Nanobody design against a Bacillaceae DUF3888 protein

The target was a DUF3888 domain-containing protein from Bacillaceae, with this sequence: MKRILFVIIVVSIFTPLKADAHSQQDIYLRDDLILELLAPQINKEIIDHFGTSKQYDCAQVINITKNEQGSYKFTVDLQMVTFEGAHNPPSYVVNMTLSNDDSGWNWRAIKFKSKLWDPTKKVPCRDPL

The starting nanobody, numbered sequentially along its chain, was: QVQLVETGGGLVQAGGSLRLSCVASGGTISNYYMGWFRQAPGKERDFVAGIDWKTGSTYYQDSVKGRFTISRDNAKNTVYLQMNSLKPEDTAVYYCKAVPRNSNRYRSSDEVWGRGTLVTVSS

Predicted starting complex, target first:
């Protein structure tokens, strides 16, 4: 009696698990938290520029830079759209750059620009969550 | 949360006048940005008039300037819209809006709207 030995060769296919950094939805959620935490400084910079408090909508984090590796010093580029009263014109598109670099723990604007928005155009908003 | 009820709508001839009232309850109107909006059939809801909670400064859509006046009475917790020289194009459902002043970042979830009152202006 010849016993035939079947050698089963198992070919293991290793597919690397691709770790996704973050979805767009997750980035927007983190951005909303950043914007809420920075709201006191955003409001201060608006008052300093316009001479009065203004409401705003369509707030976005445009860019974040870590100014120095191994630090917690950041530069954050923001955009928002101001409005009056209960959400009425006139509107200004505001771009500001905030940084905590000077003292390592206080935020200030290093850039601030505003432009009167044409009310006939769609306001530049991020997609909602 | 504040609740808003509009009254004073109805049928009026062109050139006539109406006064809308927005009575607030469950909150004090001086804690809110207050405004009037309108929606004509088949159109989006549009801004009409607004009043600043702090300064009392008023804002108007260009098409209603000089004809409409927004005012408030804090003792009655009421916002008014006096509409004069009414035109057929003013025909719409008029809504009162409140937005709390606790944050300058706009939160659509914090909007409070009244039920609306119909204004019909016949030619």
């Amino acid at each position: 009696m010849k016993r035939i030995l079947f050698v089963i060769i198992v070919v293991s296919i290793f597919t690397p698990l691709k770790a996704d950094a973050h979805s767009q939805q997750d980035i927007y959620l983190r951005d909303d938290l950043i914007l809420e935490l920075l709201a006191p400084q955003i409001n201060k910079e608006i008052i300093d520029h316009f001479g009065t408090s203004k409401q705003y909508d369509c707030a976005q984090v445009i860019n974040i830079t870590k100014n120095e590796q191994g630090s917690y010093k950041f530069t954050v580029d923001l955009q928002m759209v101001t409005f009056e009263g209960a959400h009425n014109p006139p509107s200004y598109v505001v771009n500001m750059t905030l940084s905590n670099d000077d003292s390592g723990w206080n935020w200030r604007a290093i850039k601030f620009k505003s432009k009167l928005w044409d009310p006939t155009k769609k306001v530049p908003c991020r997609d909602p969550l | 949360q504040v609740q808003l009820v509009e009254t004073g709508g109805g049928l009026v001839q062109a050139g006539g006048s109406l006064r809308l009232s927005c009575v607030a309850s469950g909150g004090t109107i001086s804690n809110y940005y207050m405004g009037w909006f309108r929606q004509a059939p088949g159109k989006e809801r549009d801004f009409v008039a607004g009043i600043d909670w702090k300064t009392g400064s008023t804002y108007y859509q260009d098409s209603v300037k000089g004809r409409f006046t927004i005012s408030r009475d804090n003792a009655k917790n009421t916002v008014y819209l006096q509409m004069n020289s009414l035109k057929p194009e003013d025909t719409a459902v008029y809504y009162c809006k409140a937005v709390p002043r606790n944050s300058n970042r706009y939160r659509s979830s914090d909007e409070v709207w009244g039920r609306g009152t119909l204004v019909t202006v016949s030619s």

All structures and rankings here were computed, and none rests on experiment.

The first candidate paired N102M with N104G in the nanobody's CDR3. Asn102 had no steady contact, while Asn104 hydrogen-bonded to the target's Asn43 and Ser53, lay against Lys54 and paired backbones with Tyr56. It underperformed the starting design in silico. Met102 grazed target Gln55, Gly104 kept only the backbone pairing, and the binder's Lys97 and Arg105 lost hydrogen bonds. Either substitution could have been responsible.

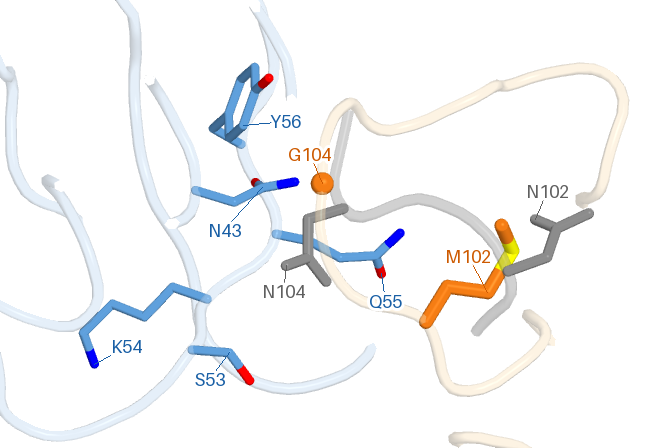
N102M and N104G near target Asn43, Ser53 and Tyr56, with old side chains gray, new ones orange and target residues blue. Dashes in these pictures mark polar contacts in a single prediction; the description keeps to bonds found in a majority of the models.

Next came S103I, at a CDR3 serine with no lasting target contact. This ranked lower than the start. No reliable binding pose emerged, perhaps because isoleucine, branched close to the backbone, restricted the loop's shape.

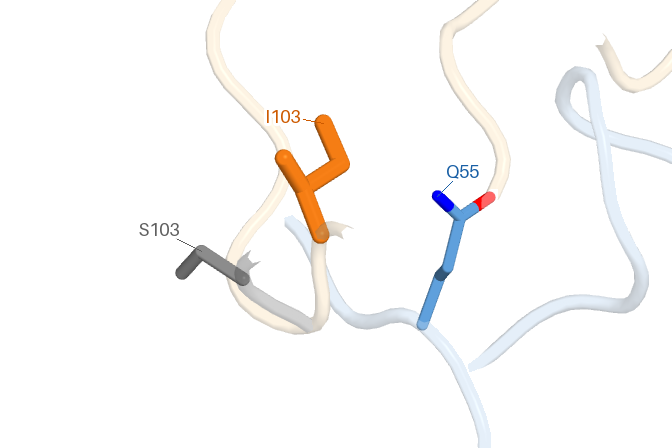
S103I beside target Gln55.

N104I and R105K replaced that same asparagine and its neighbor. Arg105 had formed salt bridges with the target's helical Asp32 and Glu36, hydrogen-bonded to the Asp32 backbone and rested on Leu35 and Tyr56. The candidate ranked far lower. Its placement was uncertain, so keeping a positive charge was not enough in this pairing.

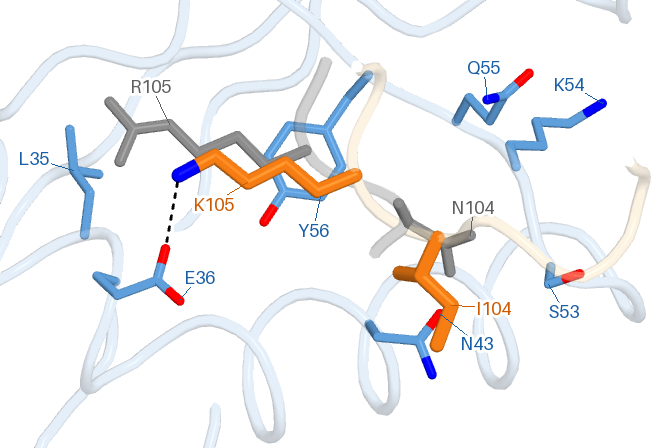
N104I and R105K with target Leu35, Glu36, Asn43 and Tyr56.

R105P and R107E exchanged two CDR3 arginines, both salt-bridged to target Glu36. The pair underperformed badly in silico. The model could not settle on a complex, plausibly because both positive charges were gone and a negative one was now near an acidic helix.

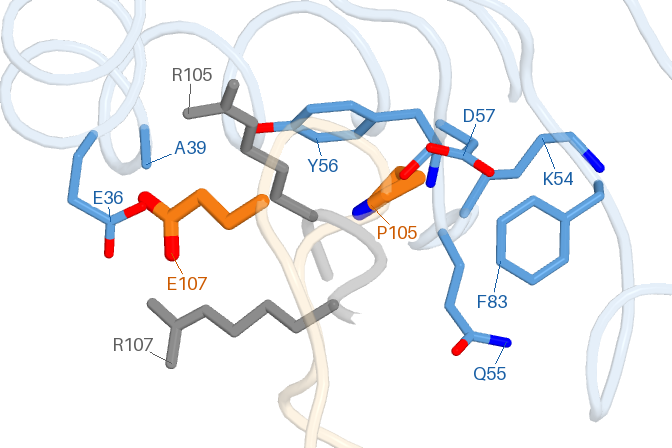
R105P and R107E laid onto the earlier pose, near target Glu36 and Tyr56.

Another candidate combined R105M, at the arginine bridging those acids, with Y33T in CDR1, where the tyrosine had covered the target's Gln55, Gly85 and Ala86. It too ranked far lower. No dependable pose was found, and either the missing charge or the missing ring might explain that.

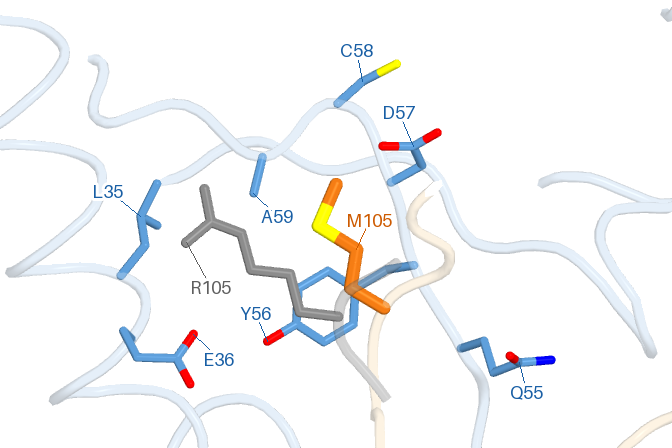
R105M laid onto the earlier pose, near target Leu35, Glu36 and Tyr56.

R105Q changed only the arginine that met target Asp32 and Glu36. The ranking fell steeply. There was no convincing pose, suggesting that a shorter, neutral hydrogen-bond donor could not stand in for arginine's charge and reach.

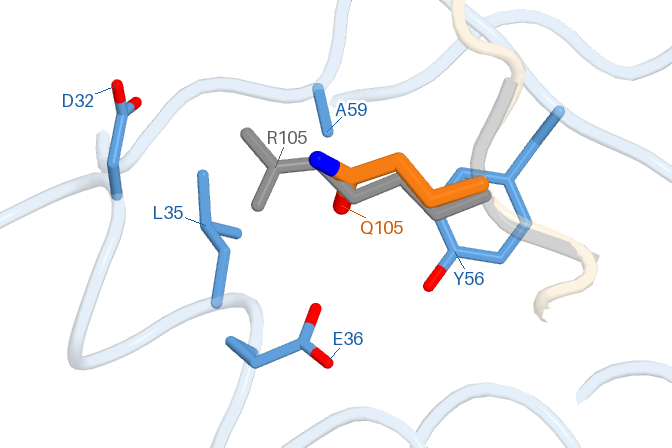
R105Q with target Asp32, Leu35, Glu36 and Tyr56.

G50S, at a CDR2 glycine without steady contacts, was then joined to N104G, removing the side chain that met target Asn43 and Ser53. This candidate outperformed the start in silico and became the current lead. Ser50 hydrogen-bonded to target Asn88, and Gly104 retained the backbone pairing with Tyr56. The binder's Arg105 reached target Ala59, but lost its Glu36 salt bridge and Asp32 backbone bond and approached the like-charged Arg126. The new serine bond or glycine's flexibility may have outweighed those costs.

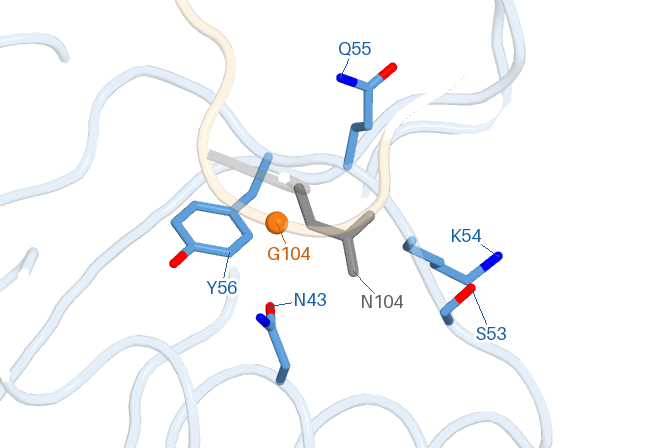
N104G with target Asn43, Ser53, Lys54 and Tyr56.

On that background, N102D and G104S altered an asparagine that brushed target Gln55 and the glycine paired with Tyr56. They ranked well below the current lead. The pose became unreliable; the added negative charge or reduced backbone freedom might have been the cause.

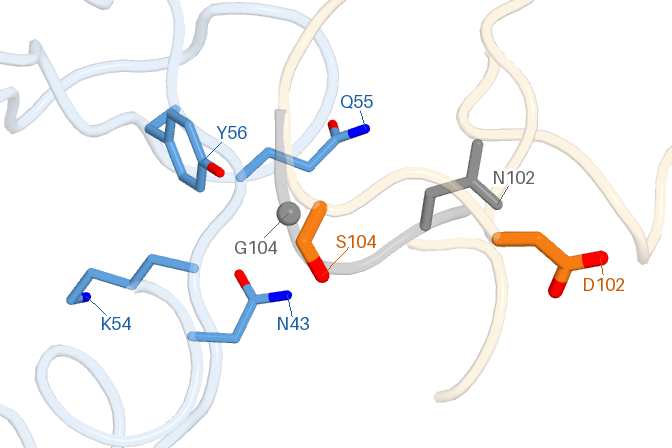
N102D and G104S near target Asn43, Gln55 and Tyr56.

S103Y enlarged a serine that now lightly touched the target's Ser53, Lys54 and Gln55. It ranked higher and was carried forward as the current lead. Tyr103 lay against target Asn43 and Ser53, and the binder's framework Phe47 gained contact with target Pro89. The flat ring probably covered surface that Asn104 had once occupied, so bulk alone seemed an unlikely explanation for the isoleucine result.

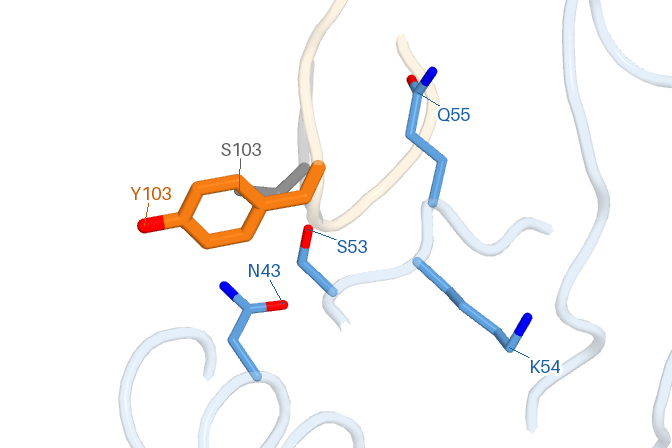
S103Y with target Asn43, Ser53, Lys54 and Gln55.

Y33R and N102M followed, replacing the ring over target Gly85 and Ala86 and the asparagine skimming Gln55. The result was a much lower rank. No trustworthy pose remained. A flexible, charged arginine may suit that small, uncharged patch poorly, though the methionine could also have contributed.

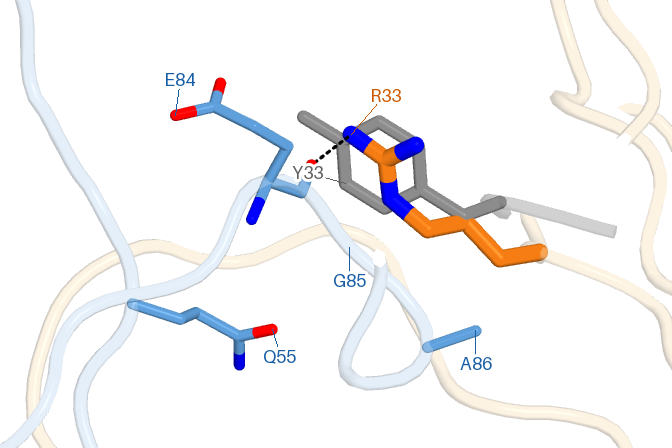
Y33R near target Glu84, Gly85 and Ala86.

V99I lengthened a CDR3 valine resting on target Ala86, alongside N102M at the light Gln55 contact. In silico, this underperformed the current lead by a wide margin. Both new residues kept those contacts, and the binder's Tyr59 gained target Asn88. However, its Tyr33 and Phe37 lost Ala86 and its Phe47 lost Pro89, as though the target loop had been nudged out of place.

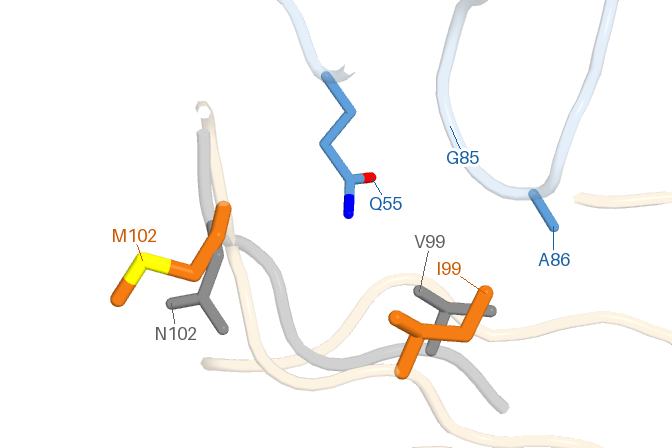
V99I and N102M with target Gln55, Gly85 and Ala86.

N102M was then tried alone, on the asparagine at the edge of target Gln55. It ranked lower. Methionine touched Gln55 just as faintly, so the contacts offered no explanation. The smaller drop did suggest that V99I had added to the previous loss.

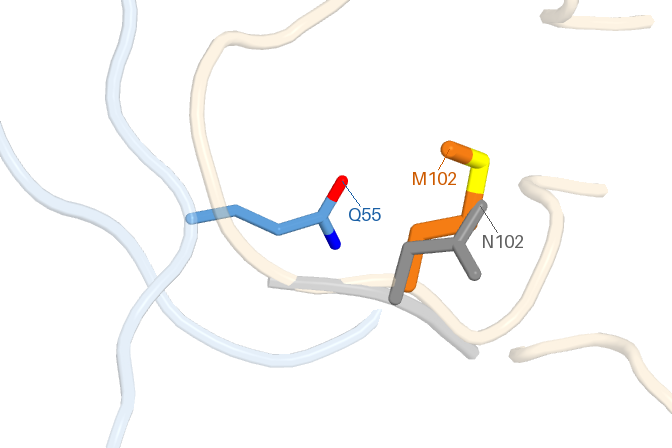
N102M beside target Gln55.

R105H and Y106P changed adjacent CDR3 residues. Arg105 still held target Asp32, while Tyr106 paired backbones with target Tyr56 and lay against Asp57, Phe83 and His87. This candidate ranked far below the current lead. It lacked a credible pose, which made chemical sense: histidine is short and mostly neutral, and proline has neither an aromatic ring nor a backbone NH.

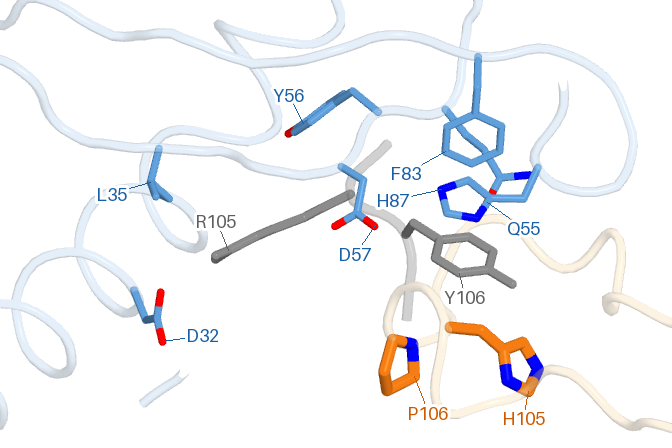
R105H and Y106P laid onto the earlier pose, near target Asp32, Tyr56, Phe83 and His87.

M34W replaced a CDR1 methionine that scarcely reached target Ala86, while Y106F removed the hydroxyl from the ring against Asp57, Phe83 and His87. Together they outperformed the current lead in silico and took its place. Trp34 remained peripheral, Phe106 kept all the tyrosine's contacts, and the binder's Pro100 gained a backbone hydrogen bond to target Gln55. The hydroxyl appeared dispensable, though neither substitution could be credited alone.

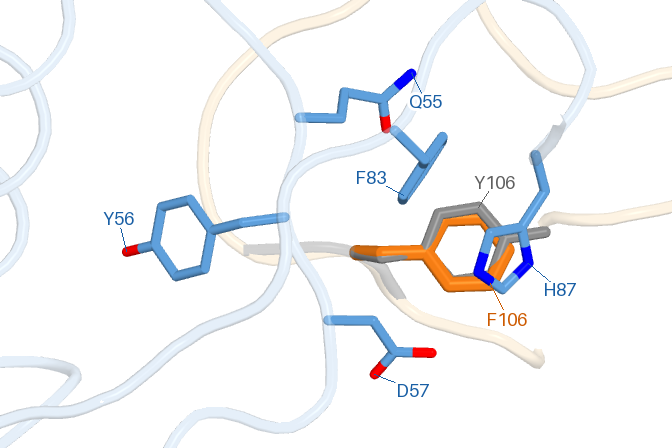
Y106F with target Tyr56, Asp57, Phe83 and His87.

Y33R and N102M returned on this background, where Tyr33 still covered target Gly85 and Ala86 and Asn102 grazed Gln55. Once more the pair ranked far lower. The pose was again uncertain, and since N102M alone had preserved one, losing the tyrosine probably mattered.

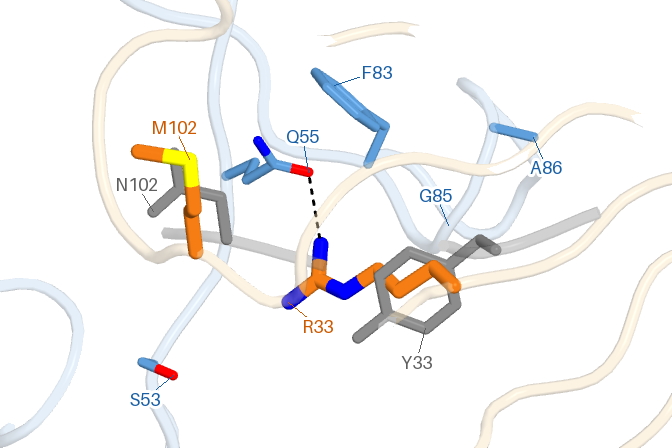
Y33R and N102M near target Gln55, Gly85 and Ala86.

G104A and F106S changed the glycine now bonded to the backbones of target Lys54 and Tyr56, and the ring against Phe83 and His87. The candidate underperformed heavily in silico. The model could not place it with confidence, perhaps because serine left a gap or alanine constrained the loop.

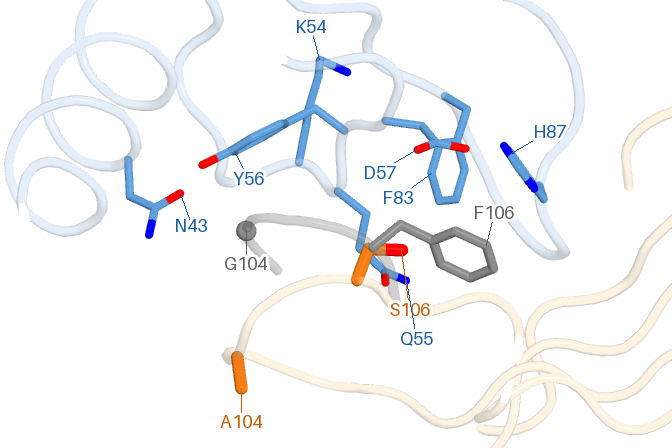
G104A and F106S laid onto the earlier pose, near target Lys54, Tyr56, Phe83 and His87.

F106M swapped that ring, seated against target Asp57, Phe83 and His87, for a flexible hydrophobic chain. Its rank was far lower. No firm pose resulted, which suggested that this site needed a flat aromatic shape as well as hydrophobicity.

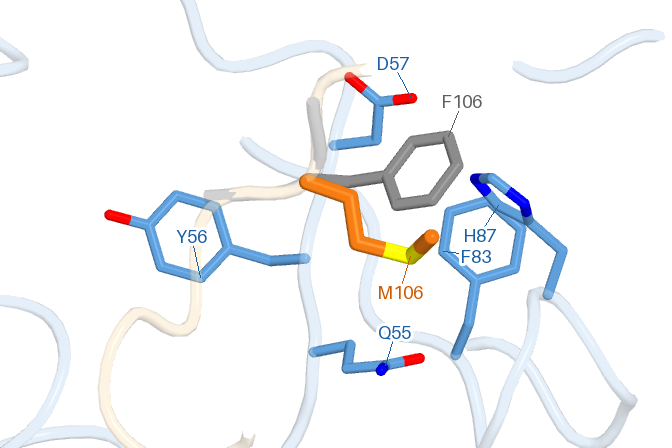
F106M with target Asp57, Phe83 and His87.

The best design therefore carried M34W, G50S, S103Y, N104G and Y106F. It ranked far higher than the start, with a confidently predicted interface, and its sequence was: QVQLVETGGGLVQAGGSLRLSCVASGGTISNYYWGWFRQAPGKERDFVASIDWKTGSTYYQDSVKGRFTISRDNAKNTVYLQMNSLKPEDTAVYYCKAVPRNYGRFRSSDEVWGRGTLVTVSS

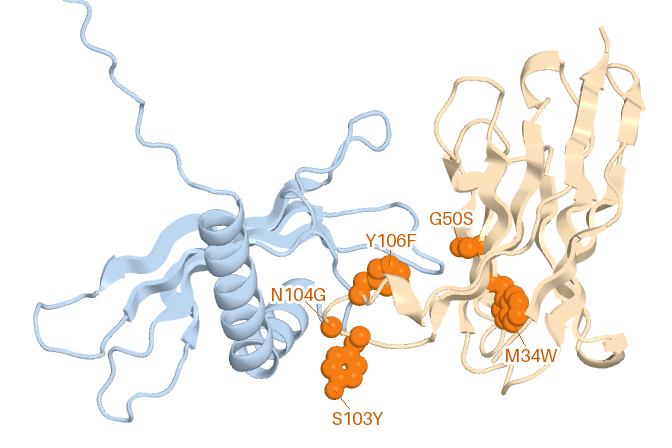
The whole final complex, with the target pale blue, the binder pale orange and side chains that differ from the start as orange spheres.

Overall, the predictions favored a CDR3 that paired its backbone with target Lys54 and Tyr56 and offered Arg105 and Arg107 to the acidic Asp32 and Glu36. They favored aromatic rings at binder position 103, against target Asn43 and Ser53, and at 106, against Phe83 and His87. Glycine at 104 and tryptophan at 34 were retained, although neither was tested alone. The target loop from Glu84 to Pro90 was held by the binder's aromatic Tyr33, Phe37, Phe47 and Tyr59, a compact Val99, and hydrogen bonds from Ser50, Tyr59 and Lys97.

The clearest things to avoid, by these predictions, were replacing Arg105, giving up the ring at 106, and placing methionine at 102 or isoleucine at 103. Paired substitutions also argued, less directly, against removing Tyr33, enlarging Val99 or reversing the charge at 107.